Researcher: How does a binder grip a surface where hydrophobic patches lie among charged side chains? The target is a bacterial polymerase nucleotidyl transferase domain-containing protein.

Target: MATISEVVRKCKAALEIYYGSQFKGLILYGSVARNQADSMSDIDLLVLLSKPFDYFSELRQVIDVLYPIQLESEQLISAKPVPPDEFESGSIQLYRNAKREGILV

Starting 92-residue minibinder: MSKELQKILSELKFTLRNYKLPKFRYWVSVVVLIAINDFENGNKKEALAIINYLRGEVEEEKNEKKEGVYEILANIINRLYEYIKREVEKDQ

A model of the two together, with the target as the first chain:
Amino acid sequence: MATISEVVRKCKAALEIYYGSQFKGLILYGSVARNQADSMSDIDLLVLLSKPFDYFSELRQVIDVLYPIQLESEQLISAKPVPPDEFESGSIQLYRNAKREGILV
Amino acid sequence: MSKELQKILSELKFTLRNYKLPKFRYWVSVVVLIAINDFENGNKKEALAIINYLRGEVEEEKNEKKEGVYEILANIINRLYEYIKREVEKDQ
């Protein structure tokens, strides 16, 4: 059984391989980042990807990239693509919370 | 979180308890989590758009696969869509 740390590291590696230079970082947020998770908590990730990309198409692609890792994980892996400039601007509360409490993987 | 939303999400979690297989179930689970995250963090219109997109995808899968679980799933996603839509309309 893979630990959360191991799962997140595998996610980063897979995204780096698939996206190359478009990949700008992986942010772990939510209960795991707040150290409030139990063994069944979701693993919540922001995937920093440079533009251009279509959100729904890229969401599907991110999910496809991470699916083999999901098969080895007991926790649901939730990953959302976000442009770095949008994340840094803190345009919504989620990004502001992730900047404050999140962990750059 | 309202009791109506809690009930919808509880039914969804039970329906998708084997979310890893097939991949479509995993995709639905992730998309719902993203939409709820947006909804609870002030992105209600974005959440509605995401769930509306998911509605279409689930309806297509239901029509293709003809398994009872997809009928149940389509019903739950429609109820989630209507719930979020009502919440968006309250802000107008």
């Amino acid at each position: 059984m893979a630990t959360i740390s191991e799962v997140v590291r595998k996610c980063k590696a897979a995204l780096e391989i698939y996206y190359g230079s478009q990949f700008k970082g992986l942010i772990l947020y939510g209960s795991v980042a707040r150290n409030q998770a139990d063994s069944m908590s979701d693993i919540d990730l922001l995937v920093l990807l440079s533009k251009p990309f279509d959100y729904f198409s890229e969401l599907r692609q991110v999910i496809d990239v991470l699916y083999p890792i999901q098969l080895e994980s007991e926790q649901l892996i939730s990953a959302k693509p976000v442009p770095p400039d949008e994340f840094e601007s803190g345009s919504i509360q989620l990004y502001r919370n992730a900047k404050r409490e999140g962990i750059l993987v | 979180m309202s009791k109506e939303l809690q009930k919808i999400l509880s039914e969804l979690k039970f329906t998708l308890r084997n979310y890893k297989l097939p991949k479509f179930r995993y995709w639905v689970s992730v998309v719902v989590l993203i939409a709820i995250n947006d909804f609870e963090n002030g992105n209600k219109k974005e959440a509605l758009a995401i769930i509306n997109y998911l509605r279409g995808e689930v309806e297509e899968e239901k029509n293709e696969k003809k398994e009872g679980v997809y009928e149940i799933l389509a019903n739950i996603i429609n109820r989630l869509y209507e719930y979020i839509k009502r919440e968006v309309e309250k802000d107008q």

Modeller: It must cover those patches while giving polar groups partners. All structures and outcomes here are computed, and only experiments could confirm them.

Researcher: The first round puts alanine in place of binder Leu21, which grazes target Tyr67, and leucine in place of Val30, which rests against target Ile63 and Ser78. Is binding likely reinforced?

Modeller: No, likely undermined. Ala21 has no lasting contact, Leu30 trades target Ser78 for Leu76, and nearby binder loop contacts disappear. Either edit could be responsible.

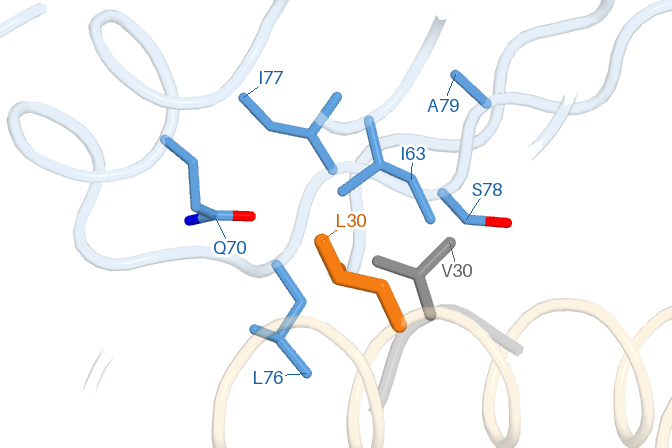
Leucine (orange) in place of Val30 (gray), with target Ile63, Leu76 and Ser78 (blue). These views use one predicted model apiece and draw its polar contacts as dashes; a bond that most other predictions lack is treated as absent in the text.

Researcher: True or false: leucine in place of Val30 alone, on the binder's second helix, weakens predicted binding.

Modeller: True, greatly. No reliable bound arrangement emerges. Leucine's shape may fit poorly here.

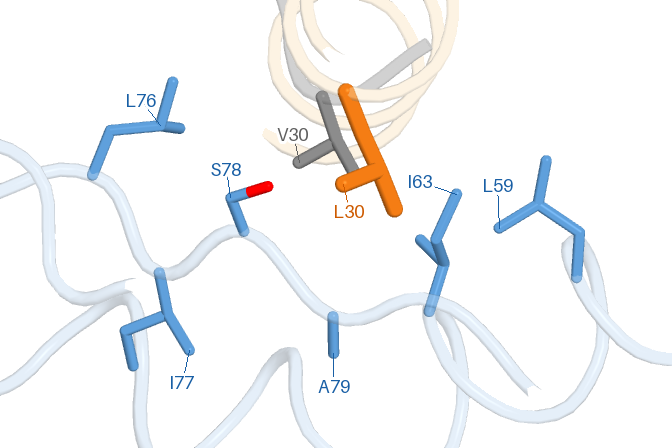
Leucine in place of Val30, near target Ile63 and Ser78.

Researcher: Binder Tyr19 touches target Gln70 and Leu76; Leu33 touches target Asp42, Leu76 and Ser78. Is isoleucine in place of Tyr19, with tyrosine in place of Leu33, beneficial, detrimental or neutral?

Modeller: Neutral, as modelled. Tyr33 adds a hydrogen bond to target Asp44, while binder Ile19 and Lys20 lose contacts, perhaps cancelling any gain.

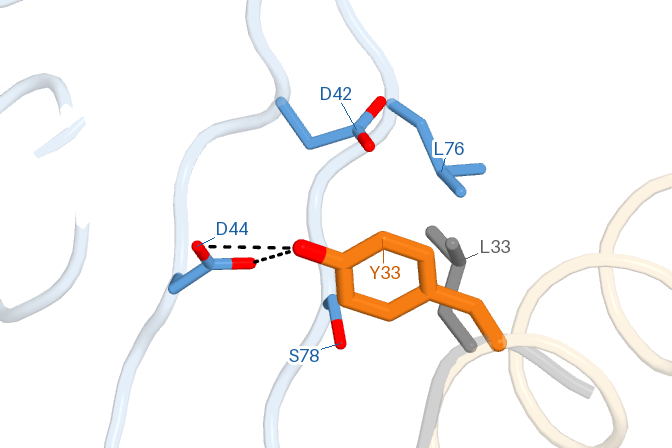
Tyrosine in place of Leu33, near target Asp42 and Asp44.

Researcher: Is binding likely reinforced by aspartate in place of Asn43, a loop residue touching target Ile92?

Modeller: Yes, likely reinforced, and this becomes the baseline. Asp43 hydrogen-bonds to the backbone of target Gln93 and Leu94, whose amide groups probably suit a carboxylate.

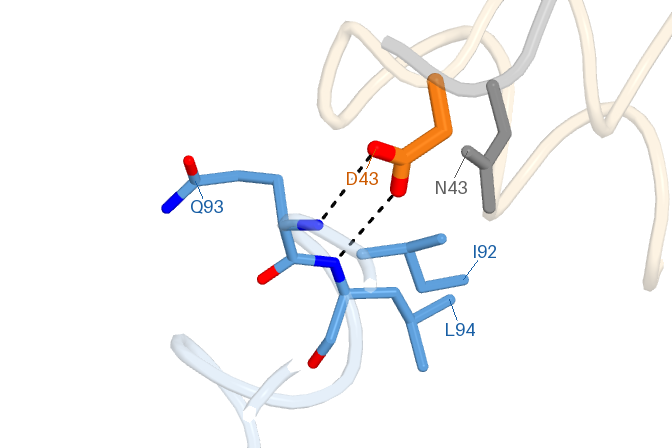
Aspartate in place of Asn43, near target Gln93 and Leu94.

Researcher: Binder Asn37 hydrogen-bonds to target Tyr29 and Asp44. True or false: tryptophan in its place weakens predicted binding.

Modeller: False; it holds about level. Trp37 lies against target Tyr29 and Gly30 and still bonds to Asp44, apparently an even trade. Asparagine stays.

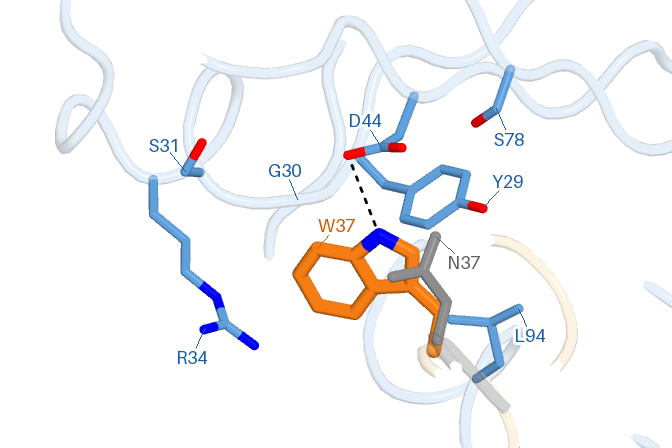
Tryptophan in place of Asn37, near target Tyr29 and Asp44.

Researcher: Which label fits glutamate in place of Asp43, the target backbone's partner?

Modeller: Detrimental, by prediction. Glu43 touches target Ile92 but loses the backbone bonds, and binder Asn37 loses its hydrogen bonds too. The extra methylene probably misplaces the carboxylate.

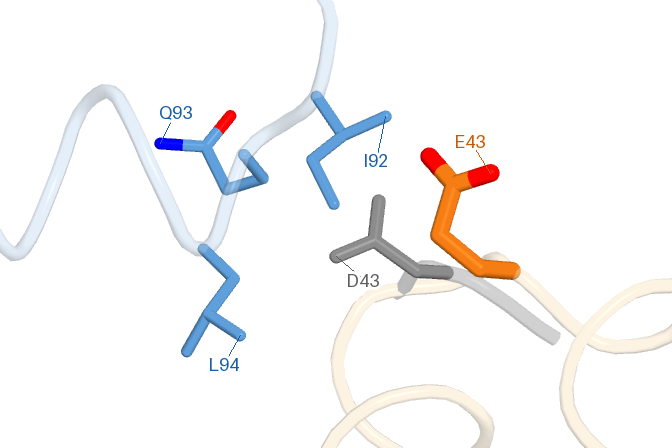
Glutamate in place of Asp43, near target Ile92 and Gln93.

Researcher: Binder Asp38, on the second helix, forms a salt bridge with target Lys80. Would glutamate in its place reinforce binding?

Modeller: Likely so, and the baseline takes this edit. The bridge persists, while binder Asn37 and Ile50 gain packing against target Tyr29 and Leu59, respectively. Longer reach may let the helices settle better.

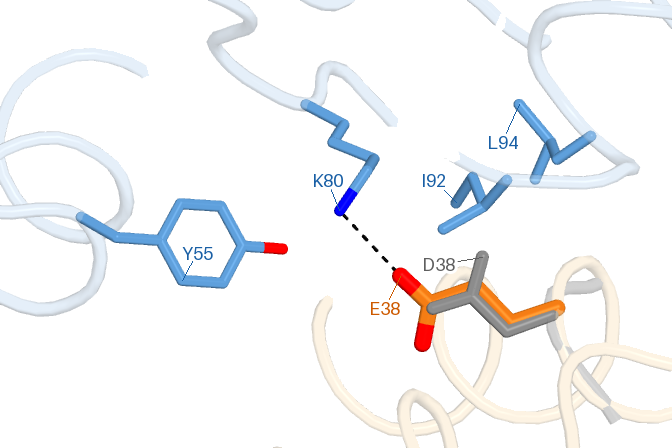
Glutamate in place of Asp38, near target Lys80.

Researcher: Binder Tyr26 contacts target Ile63, Tyr67, Gln70 and Leu76, and bonds to Ile77's backbone. True or false: threonine in its place, with isoleucine in place of hydrogen-bonding Asn37, weakens predicted binding.

Modeller: True, severely. Without a dependable bound structure, contacts cannot explain the loss or separate the edits.

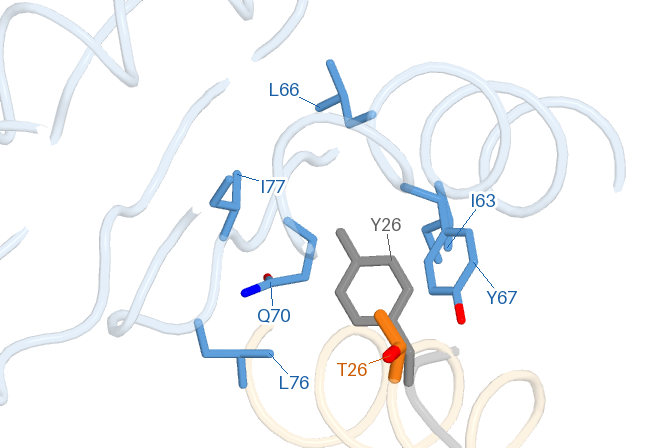
Threonine in place of Tyr26, overlaid on the earlier pose near target Tyr67 and Ile77.

Researcher: How would you label isoleucine in place of Val30, which meets target Ile63 and Ser78?

Modeller: Predicted neutral, so valine stays. Ile30 touches target Ile63 and Leu76, while binder Tyr26 loses its backbone bond. Isoleucine shares valine's beta-branching, perhaps explaining why it fares better than leucine.

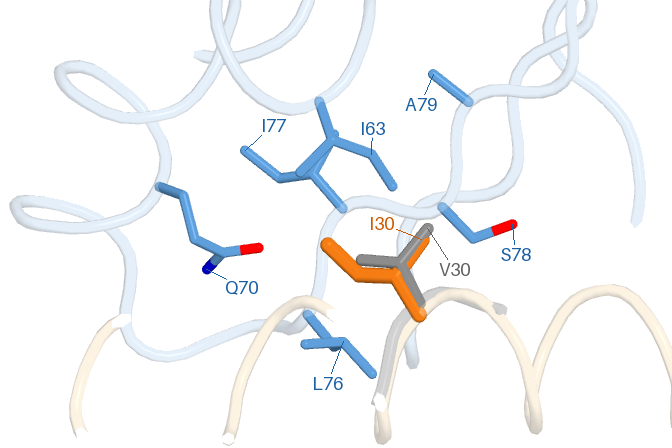
Isoleucine in place of Val30, near target Ile63 and Leu76.

Researcher: This round replaces two partners of the target backbone, with tryptophan in place of Tyr26 and leucine in place of Asp43. Is binding likely reinforced?

Modeller: No, likely undermined badly. Trp26 preserves the packing and Leu43 touches target Ile92, but both lose their backbone bonds, plausibly contributing to the drop.

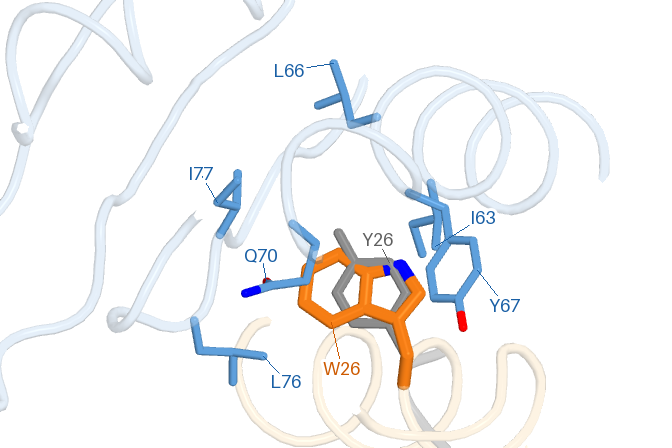
Tryptophan in place of Tyr26, near target Tyr67 and Ile77.

Researcher: Binder Lys23 pairs its charge with target Asp64 and leans on Tyr67. True or false: tyrosine in its place weakens predicted binding.

Modeller: False; it is about equal. Tyr23 keeps both partners, a hydrogen bond perhaps compensating for the salt bridge. Lysine stays.

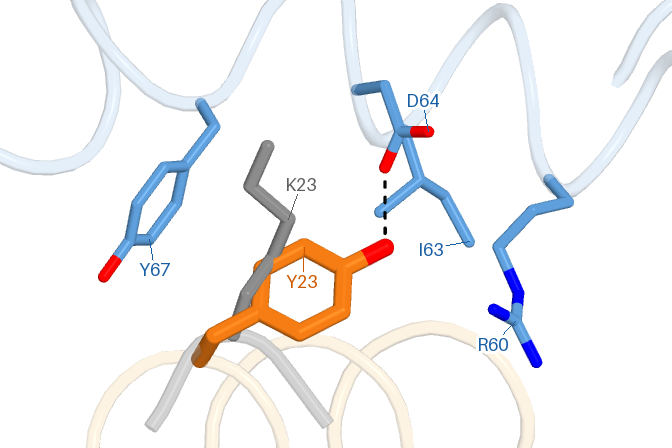
Tyrosine in place of Lys23, near target Asp64 and Tyr67.

Researcher: What label suits isoleucine in place of that Lys23, with asparagine in place of backbone-bonding Asp43?

Modeller: Strongly detrimental, as computed. Ile23 keeps target Tyr67 but loses Asp64, and Asn43 touches only target Ile92. Removing either charge could matter.

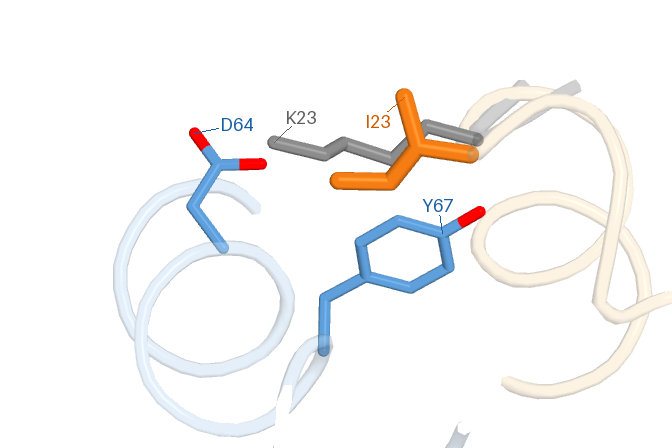
Isoleucine in place of Lys23, near target Asp64 and Tyr67.

Researcher: Would glutamine in place of both Asn37 and Asp43, each hydrogen-bonded to the target, reinforce binding?

Modeller: No, a large loss is expected. Gln37 bonds to target Tyr29 but not Asp44, and Gln43 misses the backbone. The longer amides may align poorly.

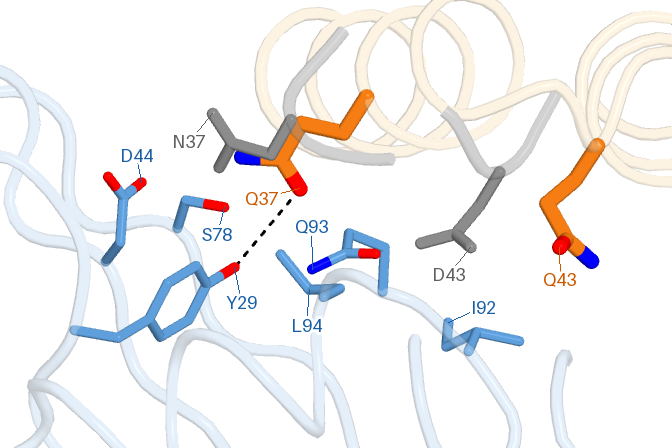
Glutamine in place of Asn37 and Asp43, near target Tyr29, Asp44 and Gln93.

Researcher: Binder Glu38 pairs with target Lys80, and Glu46 touches target Ile92. True or false: phenylalanine in place of Glu38, with tyrosine in place of Glu46, weakens predicted binding.

Modeller: True. Tyr46 keeps its partner, and Phe38 lies against target Lys80, Ile92, Leu94 and Tyr95. That packing may not repay the lost salt bridge, though neither edit is isolated.

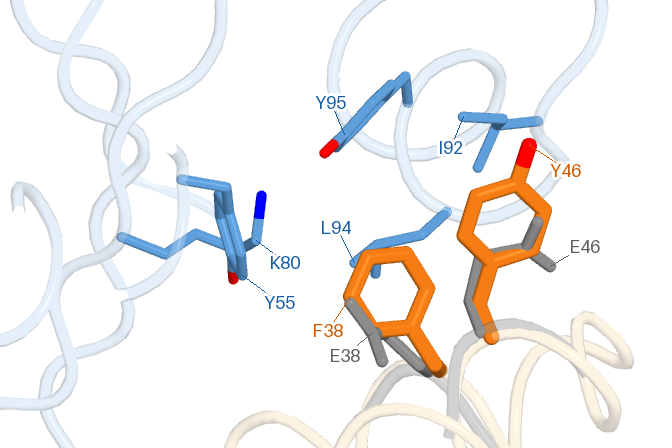
Phenylalanine and tyrosine in place of Glu38 and Glu46, near target Lys80 and Ile92.

Researcher: Binder Trp27 covers target Arg60 and Ile63; Ile50, on the third helix, meets target Tyr55, Phe56 and Leu59. Choose a label for leucine in place of Trp27 with histidine in place of Ile50.

Modeller: Beneficial, by prediction, and both enter the baseline. Leu27 retains only target Arg60. His50 touches target Tyr55 and Phe56 and hydrogen-bonds to the tyrosine. A polar ring may suit that aromatic patch, but either edit could explain the gain.

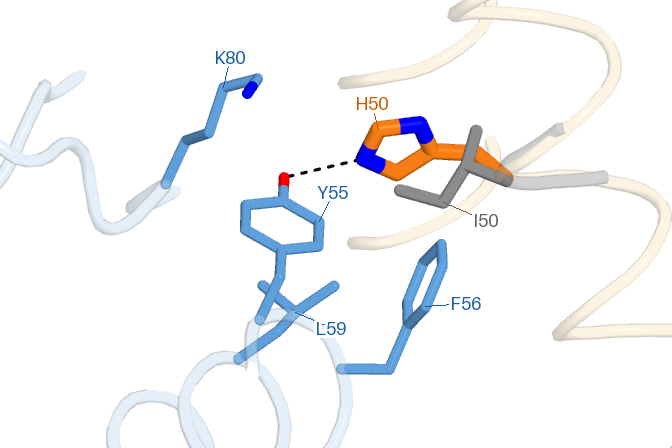
Histidine in place of Ile50, near target Tyr55 and Phe56.

Researcher: Is binding likely reinforced by glycine in place of Pro22, a loop residue brushing target Tyr67, with serine in place of Leu33, which contacts target Asp42, Leu76 and Ser78?

Modeller: Yes, likely reinforced, and both carry forward. Gly22 still makes little contact, while Ser33 hydrogen-bonds to target Asp42 and Ser78. A hydroxyl plausibly suits those polar partners, though loop flexibility could also contribute.

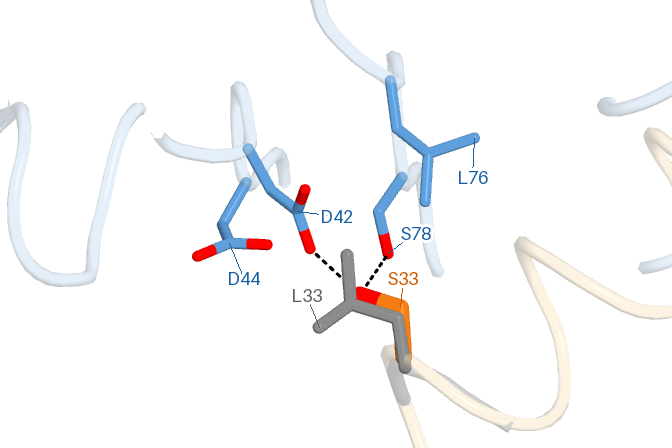
Serine in place of Leu33, near target Asp42 and Ser78.

Researcher: True or false: asparagine in place of Tyr26, which spans the target's Ile63 and Leu76 patch, weakens predicted binding.

Modeller: False; it is much the same, and tyrosine stays. Asn26 touches only target Tyr67, so the contacts leave this tolerance unexplained.

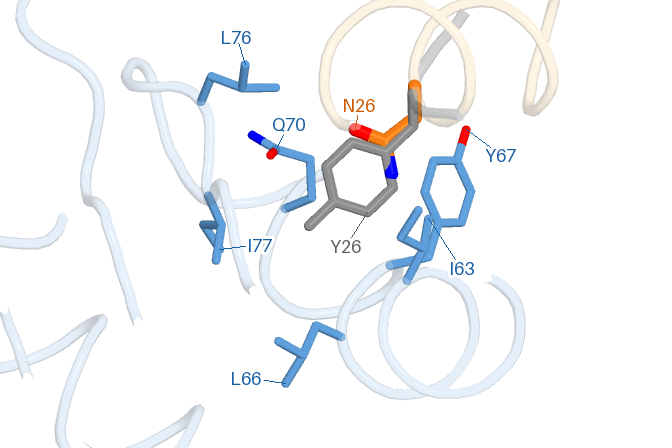
Asparagine in place of Tyr26, near target Ile63 and Tyr67.

Researcher: Which design leads overall?

Modeller: The one carrying Gly22, Leu27, Ser33, Glu38, Asp43 and His50, predicted to bind far better than the start.

Its sequence: MSKELQKILSELKFTLRNYKLGKFRYLVSVVVSIAINEFENGDKKEALAHINYLRGEVEEEKNEKKEGVYEILANIINRLYEYIKREVEKDQ

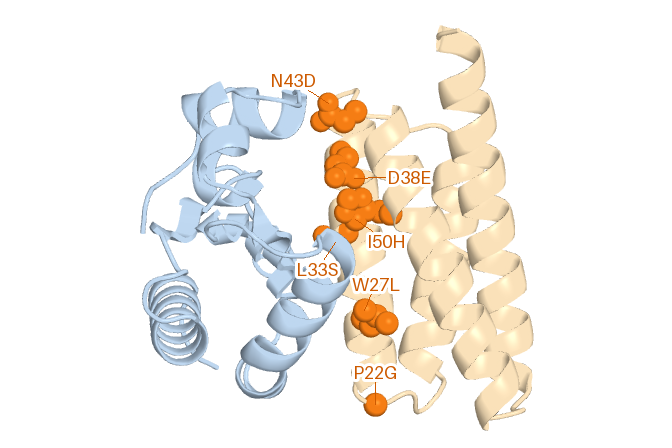
The final complex, with the target pale blue, the binder pale orange and changed side chains as orange spheres.

Researcher: What does this target want from a binder?

Modeller: The predictions most clearly favor aspartate at binder position 43, facing the backbone of target Gln93 and Leu94, and glutamate at 38, reaching target Lys80. They prefer valine or isoleucine at 30, against target Ile63. Serine at 33 and histidine at 50 supply hydrogen bonds, though each is favored only alongside another edit.

Binder positions 23, 26 and 37 also line the interface but allow some choice: lysine or tyrosine at 23, tyrosine or asparagine at 26, and asparagine or tryptophan at 37. The predictions argue against leucine at 30, longer or uncharged residues at 43, and aromatics at 38 and 46 together.